# Shaping an antibody against a BlaI/MecI/CopY family regulator

The target is a BlaI/MecI/CopY family transcriptional regulator from the Bacillus cereus group.

Target sequence: MGNKQTKLTEREHKVLSFISYGKENAITVKDIIAVIGGTDEEIRAIVRRLIEKHGYLVGSSNRIGRSGYYRPETNEEKAEAVSKLEKRAAEILKRANIMRNLPL

Starting antibody Fv: VH: QVQLVQSGAEVKKPGSSVKVSCKASGYTFTDYNMHWVRQAPGQGLEWIGVILLEYGIEAYNQKFKGRATITADKSTSTAYMELSSLRSEDTAVYYCARLSDRRRRRYFYLDVWGQGTLVTVSS VL: QIQLTQSPSSLSASVGDRVTITCSASSSMSYLYWYQQKPGKAPKAWIYKTSNLESGVPSRFSGSGSGTDYTLTISSLQPEDFATYYCQQGPGPLFTFGGGTKVEIK

Co-folded model of the target and the binder:
Amino acid sequence: MGNKQTKLTEREHKVLSFISYGKENAITVKDIIAVIGGTDEEIRAIVRRLIEKHGYLVGSSNRIGRSGYYRPETNEEKAEAVSKLEKRAAEILKRANIMRNLPL
Amino acid sequence: QVQLVQSGAEVKKPGSSVKVSCKASGYTFTDYNMHWVRQAPGQGLEWIGVILLEYGIEAYNQKFKGRATITADKSTSTAYMELSSLRSEDTAVYYCARLSDRRRRRYFYLDVWGQGTLVTVSS
Amino acid sequence: QIQLTQSPSSLSASVGDRVTITCSASSSMSYLYWYQQKPGKAPKAWIYKTSNLESGVPSRFSGSGSGTDYTLTISSLQPEDFATYYCQQGPGPLFTFGGGTKVEIK
């Protein structure tokens, strides 16, 4: 169980408060910025800290009409959110291995 | 039985402020978000902002940022919306309205509305 | 952000007519909401998540749509359906309303 509100900054708390439950209710970074201000980079960094530092389960969706962040409600949604992160990590590692073997 | 009762109509001069109250009854006040919406005469609905009562956090339509302040008093189950630096175009009926989704934010519609408060801004 | 364009802005129809109101979004949405407002009254929640009728809403009302295009339909218009109907943006913290469609009974 991740930390609840006791350690969140005001900005982190605001971002988390607008991330809804369920993949169909995903909210875009653009919509969050439109309400509380900030930059795309700041909001994404906050979401990363919500997961990594504060232990909140937050997934992302990139399907048309449902793009953005959401809080998984089912084991199926959780598994999908984790799988997307694992796929991205594998792609990054593949690129690193290619680079390691390229000549100067 | 669920009810939102707003304060009475107000007549204000340009440059002044107005504070509209919204008293909730028939439900657990802090379980639901409270929104504020206005409607200028003959016009459509315009969202002002929201207070997340469980957490005491507010967010605003950027159009009103710096002029609107949404607050609440949990002990009296009353929400407030204050609008400063009033102009004639702020003449409207101001509504409080409750978000339908208790604690989960799965639904994003306003299921209970106050009766409205007419604010007239004139010299 | 998302702009909701309702059409028509007003209409007149006879009792018994089939009436269709449209709401078009500037970008794709998962669903949206409809409100009914009678003159001098606060809006009432009418249809939630595109197609679900709120309690007490007559079955002659229906909602449909996806993506950018959504409709509210009254299968057989009744005198009590005289009102203005508003659509509202679905998921997210930002509330955006359509401009409204005024339905008048002839």
């Amino acid at each position: 169980m991740g930390n609840k509100q006791t350690k969140l900054t005001e900005r982190e708390h605001k971002v988390l408060s607008f991330i809804s439950y369920g993949k169909e209710n995903a909210i875009t970074v653009k919509d969050i910025i439109a309400v509380i201000g900030g930059t795309d980079e700041e909001i994404r960094a906050i979401v990363r800290r919500l997961i990594e530092k504060h232990g909140y389960l937050v997934g992302s969706s990139n399907r048309i009409g449902r793009s953005g962040y959401y809080r998984p409600e089912t084991n199926e949604e959780k598994a999908e959110a984790v799988s997307k992160l694992e796929k991205r990590a594998a792609e990054i590692l593949k690129r690193a291995n290619i680079m390691r073997n390229l000549p100067l | 039985q669920v009810q939102l009762v707003q304060s009475g109509a107000e007549v204000k001069k340009p440059g002044s402020s107005v504070k509209v109250s919204c008293k909730a009854s028939g439900y657990t006040f802090t379980d639901y978000n409270m929104h504020w919406v206005r409607q200028a005469p003959g016009q459509g609905l315009e969202w002002i902002g929201v207070i997340l009562l469980e957490y005491g956090i507010e967010a605003y339509n950027q159009k009103f940022k710096g002029r609107a302040t949404i607050t609440a008093d949990k002990s009296t189950s009353t929400a407030y919306m204050e609008l400063s630096s009033l102009r004639s175009e702020d003449t409207a009926v101001y509504y409080c309205a409750r978000l339908s989704d208790r604690r989960r934010r799965r639904y994003f519609y306003l299921d209970v509305w106050g009766q409205g408060t007419l604010v007239t801004v004139s010299s | 952000q998302i702009q909701l364009t309702q059409s028509p802005s007003s209409l007149s129809a006879s009792v018994g007519d089939r009436v269709t109101i449209t709401c078009s979004a500037s970008s794709s949405m998962s669903y949206l909401y409809w409100y009914q407002q009678k003159p001098g009254k606060a809006p009432k929640a009418w249809i939630y998540k595109t197609s679900n009728l709120e309690s007490g809403v007559p079955s002659r009302f229906s909602g449909s749509g996806s993506g950018t295009d959504y409709t509210l339909t009254i299968s057989s218009l009744q005198p009590e359906d005289f009102a203005t109907y508003y659509c509202q943006q679905g998921p997210g913290p930002l509330f955006t309303f359509g401009g409204g469609t005024k339905v008048e009974i002839k």

All structures and binding outcomes here come from computation, not measurement.

## The loops facing target Ser17 to Asp31

Is a design with heavy-chain (HC) Arg105 to Glu and light-chain (LC) Tyr31 to Phe, numbered sequentially along each chain, predicted to bind more tightly or more loosely than the starting antibody?

Result: Far more loosely. Originally, HC Arg105 hydrogen-bonds to the target's Ser17 backbone and LC Tyr31 to its Asn25. Both replacements remove hydrogen-bond donors, but the variant cannot be placed reliably, so its contacts are unknown.

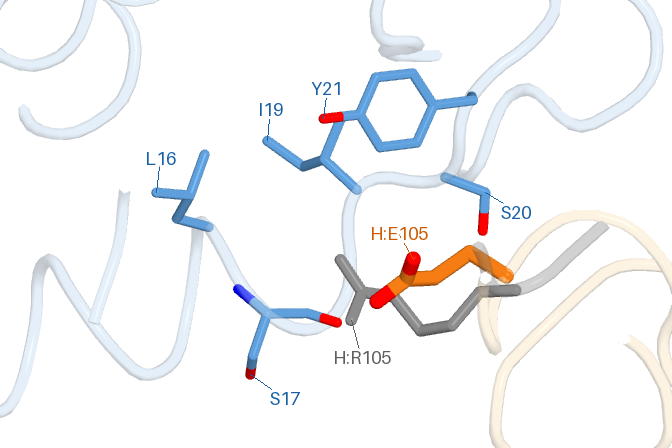
HC Arg105 to Glu, with the old side chain gray, the new one orange, and target residues including Ser17 and Tyr21 blue. Each close-up shows one of several predicted models, with close polar atoms joined by dashes; the text counts only contacts that most of the models share.

Does a design with HC Arg106 to Ser, LC Lys49 to Thr and LC Gly92 to Met retain less predicted affinity than the starting antibody?

Result: Yes, much less. HC Arg106 and LC Lys49 form salt bridges with target Glu73 and Glu24, respectively. Their neutral replacements cannot, which may be why no dependable binding arrangement emerges.

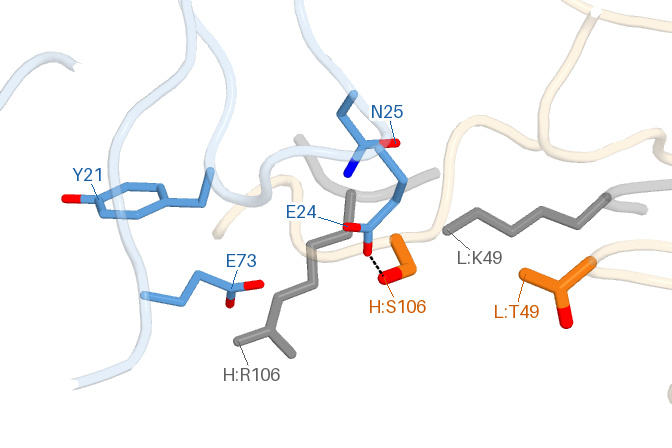
HC Arg106 to Ser and LC Lys49 to Thr, with target Glu24 and Glu73.

Statement: HC Ile57 to Thr with LC Pro91 to Ser would impair modelled recognition. True?

Result: Not true; it improves greatly, and this becomes the current lead. HC Thr57 still rests against target Lys14 and adds a hydrogen bond to Ser17. LC Ser91 trades contact with target Asn25 for a hydrogen bond to Asp31. HC Tyr55 also gains bonds to target His13 and Arg71. Together these seem to outweigh lost links from LC Tyr31 and Lys49 to target Asn25 and Glu24.

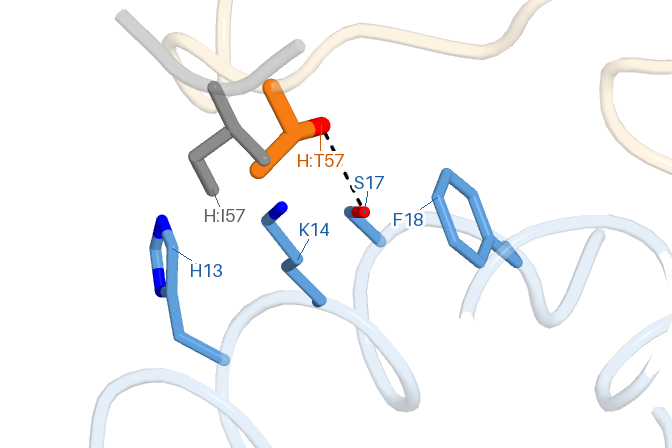
HC Ile57 to Thr beside target Lys14 and Ser17.

Is predicted binding lost with HC Glu58 to Ile, LC Ser91 to Ala and LC Pro93 to Val?

Result: Yes, it declines sharply. LC Val93 keeps the contact with target Phe18, but LC Ala91 has no hydroxyl for target Asp31. HC Tyr55 also loses its new hydrogen bonds, so the damage may be shared.

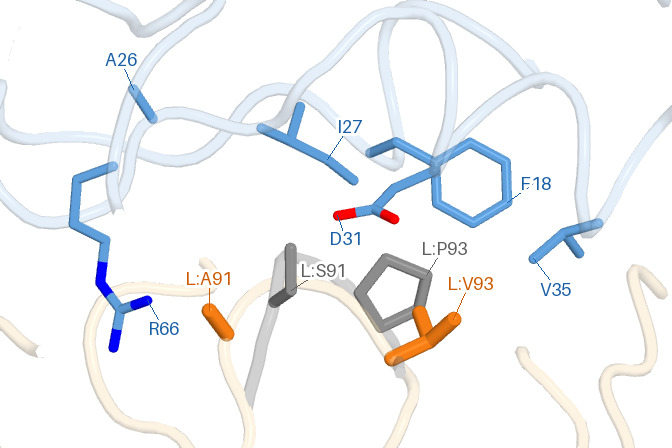
LC Pro93 to Val and Ser91 to Ala, with target Phe18 and Asp31.

Would LC Ser30 to Asn with LC Ser91 to Pro be expected to bind less well than the current lead?

Result: Yes, far less well. LC Asn30 preserves a bond to the target's Glu24 backbone, while LC Pro91 lies against target Arg66 and gives up Asp31. That missing hydrogen bond is again a plausible cost.

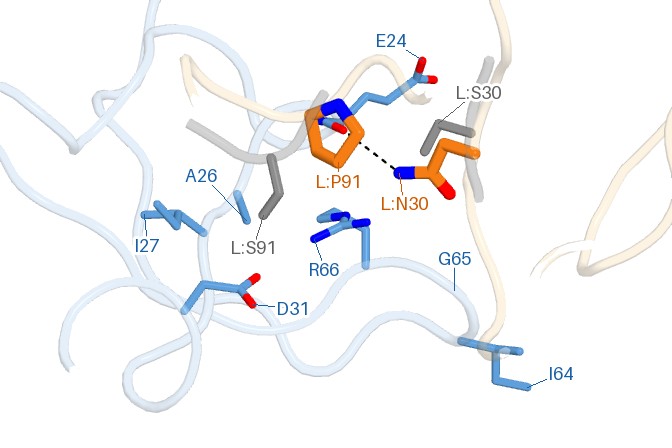
LC Ser30 to Asn and Ser91 to Pro, with target Glu24, Asp31 and Arg66.

## Around target Glu24 and the neighbouring helix

True or false: relative to the current lead, HC Asp101 to Lys with LC Tyr31 to His would favor predicted binding.

Result: True, and both replacements carry forward. LC His31 hydrogen-bonds to target Glu24, where tyrosine only made contact. HC position 101 has no stable target contact before or after, but HC Arg104 gains a bond to target Tyr21 and HC Arg105 a salt bridge to target Glu24. The charge reversal might act indirectly through this loop.

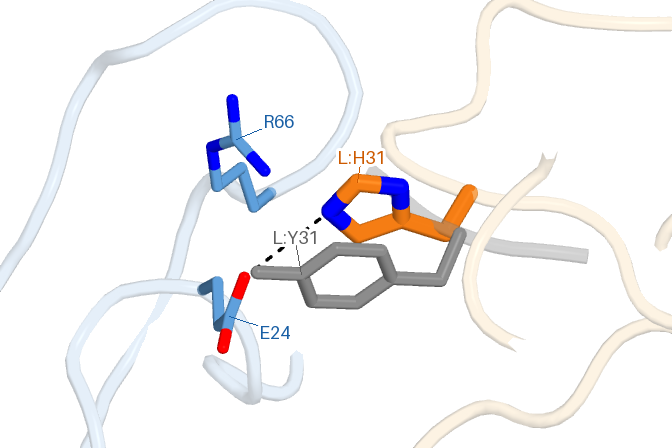
LC Tyr31 to His near target Glu24 and Arg66.

Does the prediction for HC Gly56 to Asp, HC Arg105 to Lys and LC Ser30 to Asn show tighter or looser binding than the current lead?

Result: Looser. HC Lys105 keeps salt bridges to target Glu24 and Glu73 but misses Glu77, perhaps lacking arginine's broad charged tip. LC Asn30 bonds to the target backbone at Glu24 instead of Gly65, and HC Asp56 finds no steady partner.

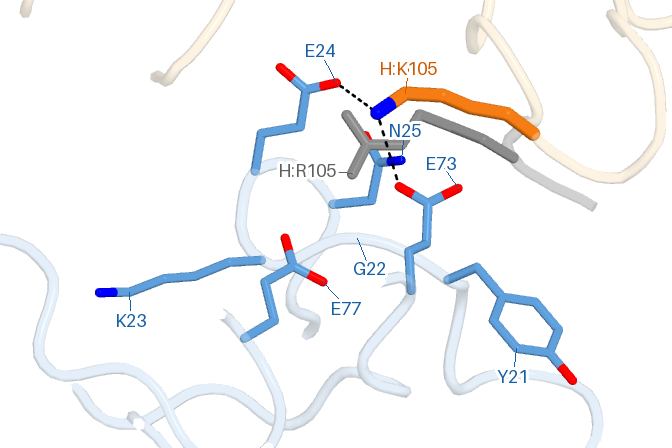
HC Arg105 to Lys among target Glu24, Glu73 and Glu77.

Does HC Leu52 to Asn with LC Ser30 to Asn retain less computed affinity than the current lead?

Result: Yes, far less. HC Leu52 covers target Ser17 and Phe18, whereas asparagine only bonds to the Ser17 backbone, probably a poor exchange for hydrophobic contact. LC Asn30 again switches to target Glu24.

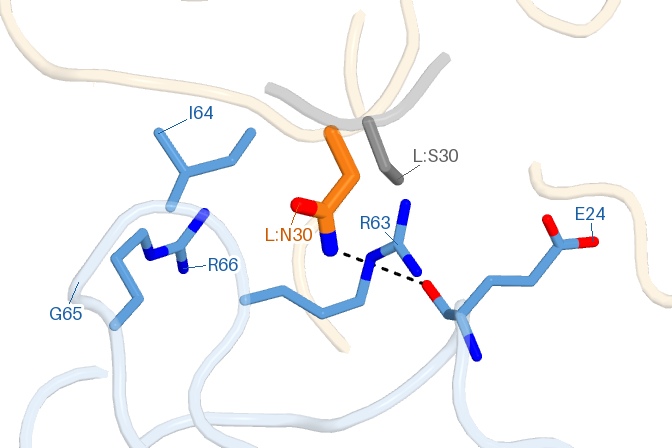
LC Ser30 to Asn near target Glu24, Gly65 and Arg66.

Statement: HC Tyr55 to Ala, HC Arg104 to Phe and LC Leu94 to Lys would impair predicted recognition. True?

Result: True, severely, and the modelled complex is uncertain. In the lead, HC Tyr55 lies across target His13, Leu16 and Ser17, HC Arg104 bonds to target Tyr21, and LC Leu94 meets target Asp31 and Val35. Disturbing any of these could matter.

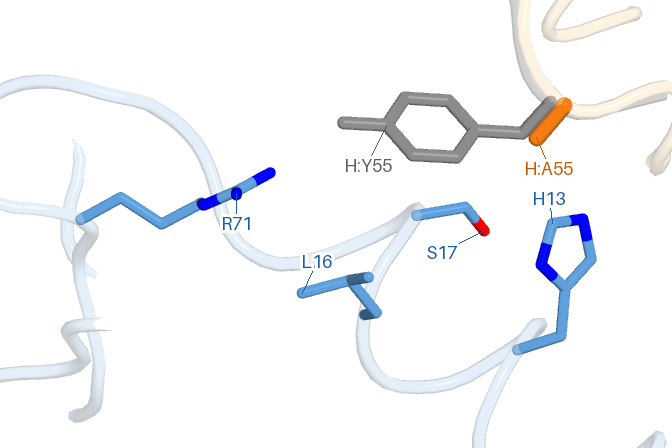
HC Tyr55 to Ala, overlaid on the earlier design's pose, with target His13, Leu16, Ser17 and Arg71.

## The light chain beside target Arg66 and Phe18

Is modelled binding lost with LC Ser28 to Thr, LC Ser30 to Asp and LC Pro93 to Leu?

Result: Yes, it declines. LC Asp30 exchanges the bond to target Gly65 for salt bridges with Arg63 and Arg66. LC Leu93 reaches target Ile27 as well as Phe18, while LC Thr28 only grazes the target. These apparently useful contacts do not explain the decline.

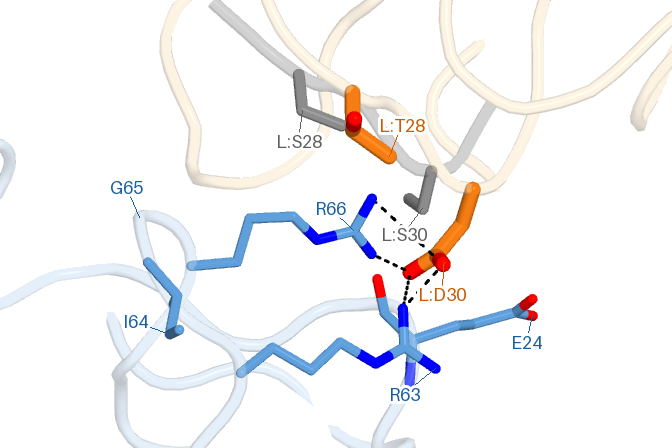
LC Ser30 to Asp and Ser28 to Thr, with target Arg63 and Arg66.

Would LC Met29 to Val, LC Ser30 to Asn and LC Leu32 to Met be predicted to bind less well than the current lead?

Result: No, better, making this the new lead. LC Asn30 makes the same switch from target Gly65 to Glu24 seen in losing designs. LC Val29 skims target Arg66 instead of Gly65, and LC position 32 still makes no steady contact. The loop may sit better, but the contacts offer no clear explanation.

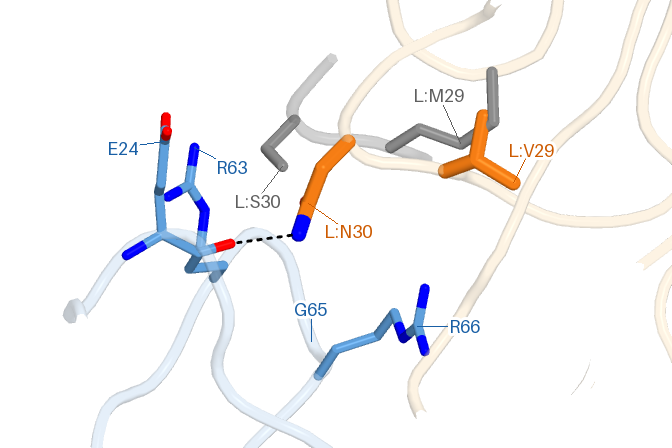
LC Ser30 to Asn and Met29 to Val, with target Glu24, Gly65 and Arg66.

True or false: HC Arg104 to Ser with LC Pro93 to Leu would favor computed binding over the current lead.

Result: False; they strongly disfavor it, leaving no trustworthy placement. Serine is probably too short to reproduce arginine's contact with target Tyr21, and leucine removes a rigid proline beside target Phe18.

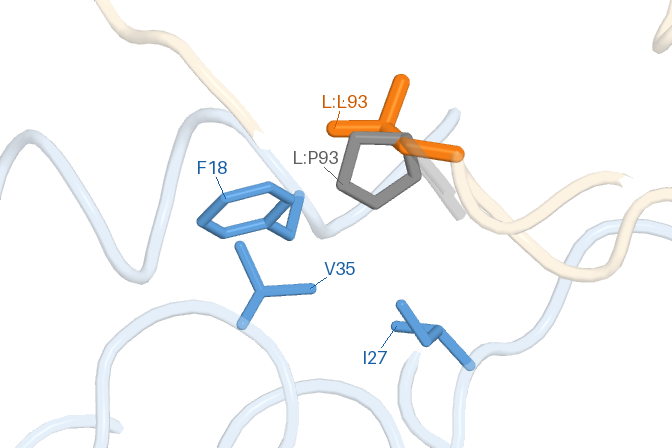
LC Pro93 to Leu near target Phe18, Ile27 and Val35.

## The heavy chain at the acidic patch and the helix

Is HC Arg105 to Lys with LC His31 to Tyr expected to bind more tightly or more loosely than the current lead?

Result: More loosely. HC Lys105 retains the salt bridges to target Glu24 and Glu73, and LC Tyr31 keeps the hydrogen bond to target Glu24. The contacts leave this loss unexplained.

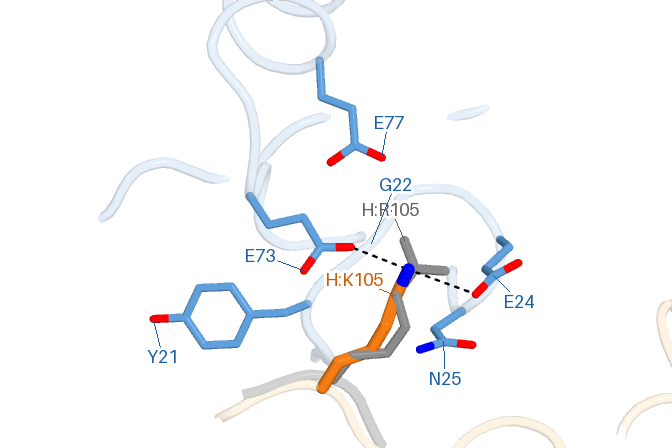
HC Arg105 to Lys beside target Glu24 and Glu73.

Does HC Arg105 to Leu with LC His31 to Thr retain less predicted affinity than the current lead?

Result: Yes, less. HC Leu105 still touches target Glu73 but cannot form salt bridges, and LC Thr31 loses the bond to target Glu24. Both changes plausibly leave this acidic surface short of partners.

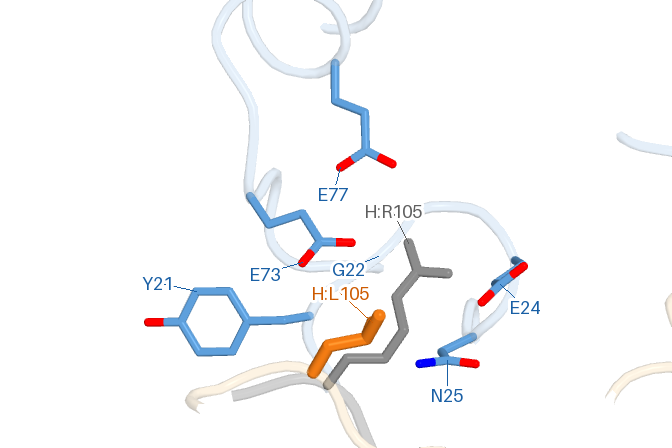
HC Arg105 to Leu beside target Glu24 and Glu73.

Statement: HC Arg105 to Ser, HC Arg106 to Asn and LC Ser28 to Tyr would impair modelled recognition. True?

Result: True. HC Ser105 replaces salt bridges with hydrogen bonds to target Asn25 and Glu73. HC Asn106 forfeits arginine's bonds to target Ser17, Ser20 and Asn25. LC Tyr28 swaps a bond to target Arg66 for contact with Ile64 and Gly65, apparently too little compensation.

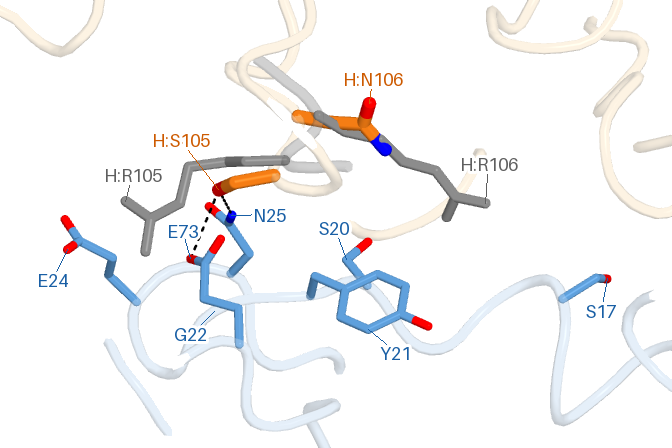
HC Arg105 to Ser and Arg106 to Asn, with target Ser17, Ser20, Asn25 and Glu73.

Is predicted binding lost with HC Leu52 to Ile and HC Tyr55 to Asn?

Result: Yes, it falls steeply. HC Ile52 keeps target Phe18 but loses Ser17. HC Asn55 holds only target His13, giving up Leu16, Ser17 and Arg71. Shape and reach both appear to matter along this helix.

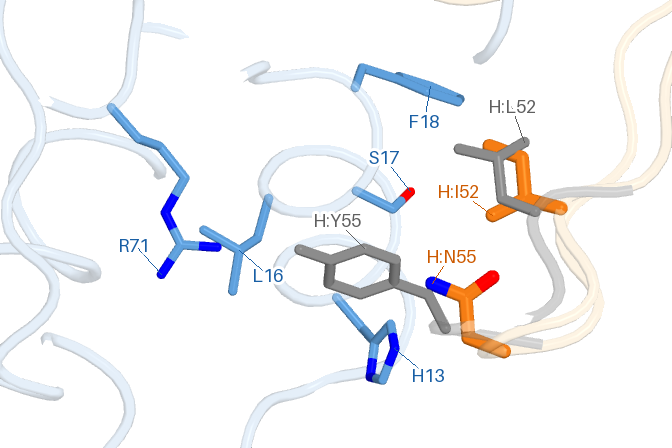
HC Tyr55 to Asn and Leu52 to Ile, with target His13, Ser17 and Phe18.

Would HC Glu58 to Asp with HC Arg105 to Leu be expected to bind less well than the current lead?

Result: Yes, far less well. HC Asp58 loses a backbone hydrogen bond to target Lys14, and HC Leu105 loses the salt bridges. Bonds from HC Arg104 to target Tyr21 and HC Arg106 to target Ser17 also disappear, suggesting wider disruption.

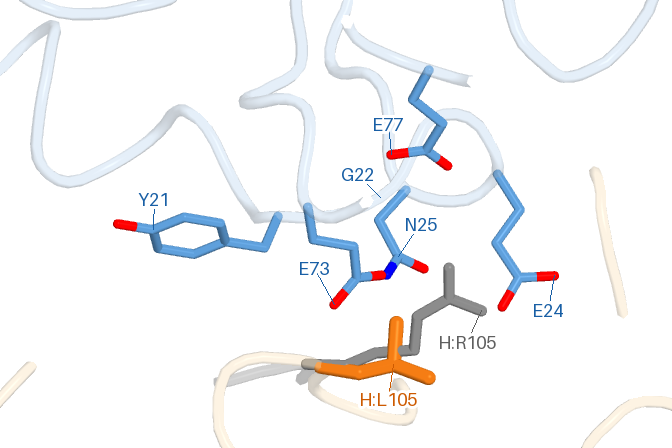
HC Arg105 to Leu, with target Tyr21, Glu24, Asn25 and Glu73.

True or false: HC Tyr55 to Ser, HC Arg104 to Trp and HC Arg105 to His would favor predicted binding over the current lead.

Result: False; they heavily disfavor it, and the new contacts cannot be assigned with confidence. The design removes the ring spanning the target helix and the arginines serving target Tyr21, Glu24 and Glu73, probably weakening several anchors together.

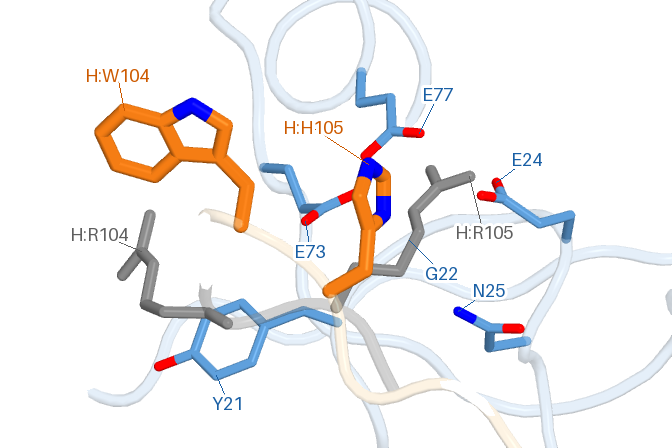
HC Arg105 to His and Arg104 to Trp, with target Tyr21, Glu24 and Glu73.

## The whole interface

The best design combines HC Ile57 to Thr and Asp101 to Lys with LC Met29 to Val, Ser30 to Asn, Tyr31 to His, Leu32 to Met and Pro91 to Ser. It is predicted to bind far better than the start, with a confidently modelled interface.

Final sequence: VH: QVQLVQSGAEVKKPGSSVKVSCKASGYTFTDYNMHWVRQAPGQGLEWIGVILLEYGTEAYNQKFKGRATITADKSTSTAYMELSSLRSEDTAVYYCARLSKRRRRRYFYLDVWGQGTLVTVSS VL: QIQLTQSPSSLSASVGDRVTITCSASSSVNHMYWYQQKPGKAPKAWIYKTSNLESGVPSRFSGSGSGTDYTLTISSLQPEDFATYYCQQGSGPLFTFGGGTKVEIK

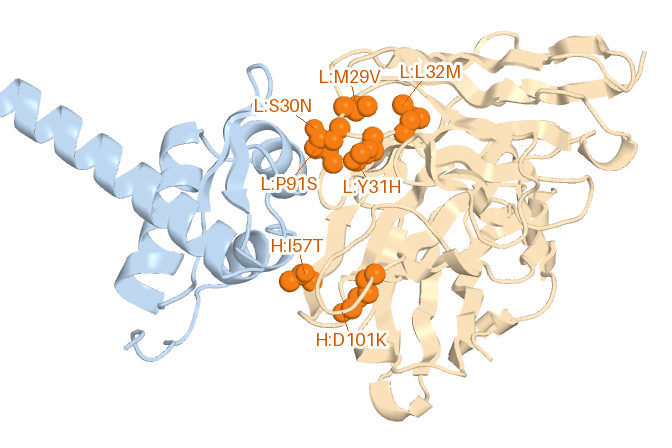
The final complex, with the target pale blue, the binder pale orange and side chains that differ from the start as orange spheres.

Every design changes several residues, so individual preferences are inferences. Along the target helix from His13 to Phe18, the predictions favor leucine at HC 52, tyrosine at HC 55, a small hydroxyl-bearing side chain at HC 57 and proline at LC 93. Nearby, they favor LC Ser91 bonding to target Asp31 and hydrophobic LC Leu94 against target Val35.

Around target Tyr21, Glu24, Asn25 and Glu73, they favor long, positively charged arginines at HC 104 to 106. LC Asn30, His31 and Lys49, its salt bridge restored in the final model, give target Glu24 further partners.

The predictions argue against shrinking HC Tyr55, removing the LC Ser91 hydroxyl or replacing those arginines. Even designs with lysine at HC 105 fall behind, and added salt bridges elsewhere do not guarantee better predicted binding.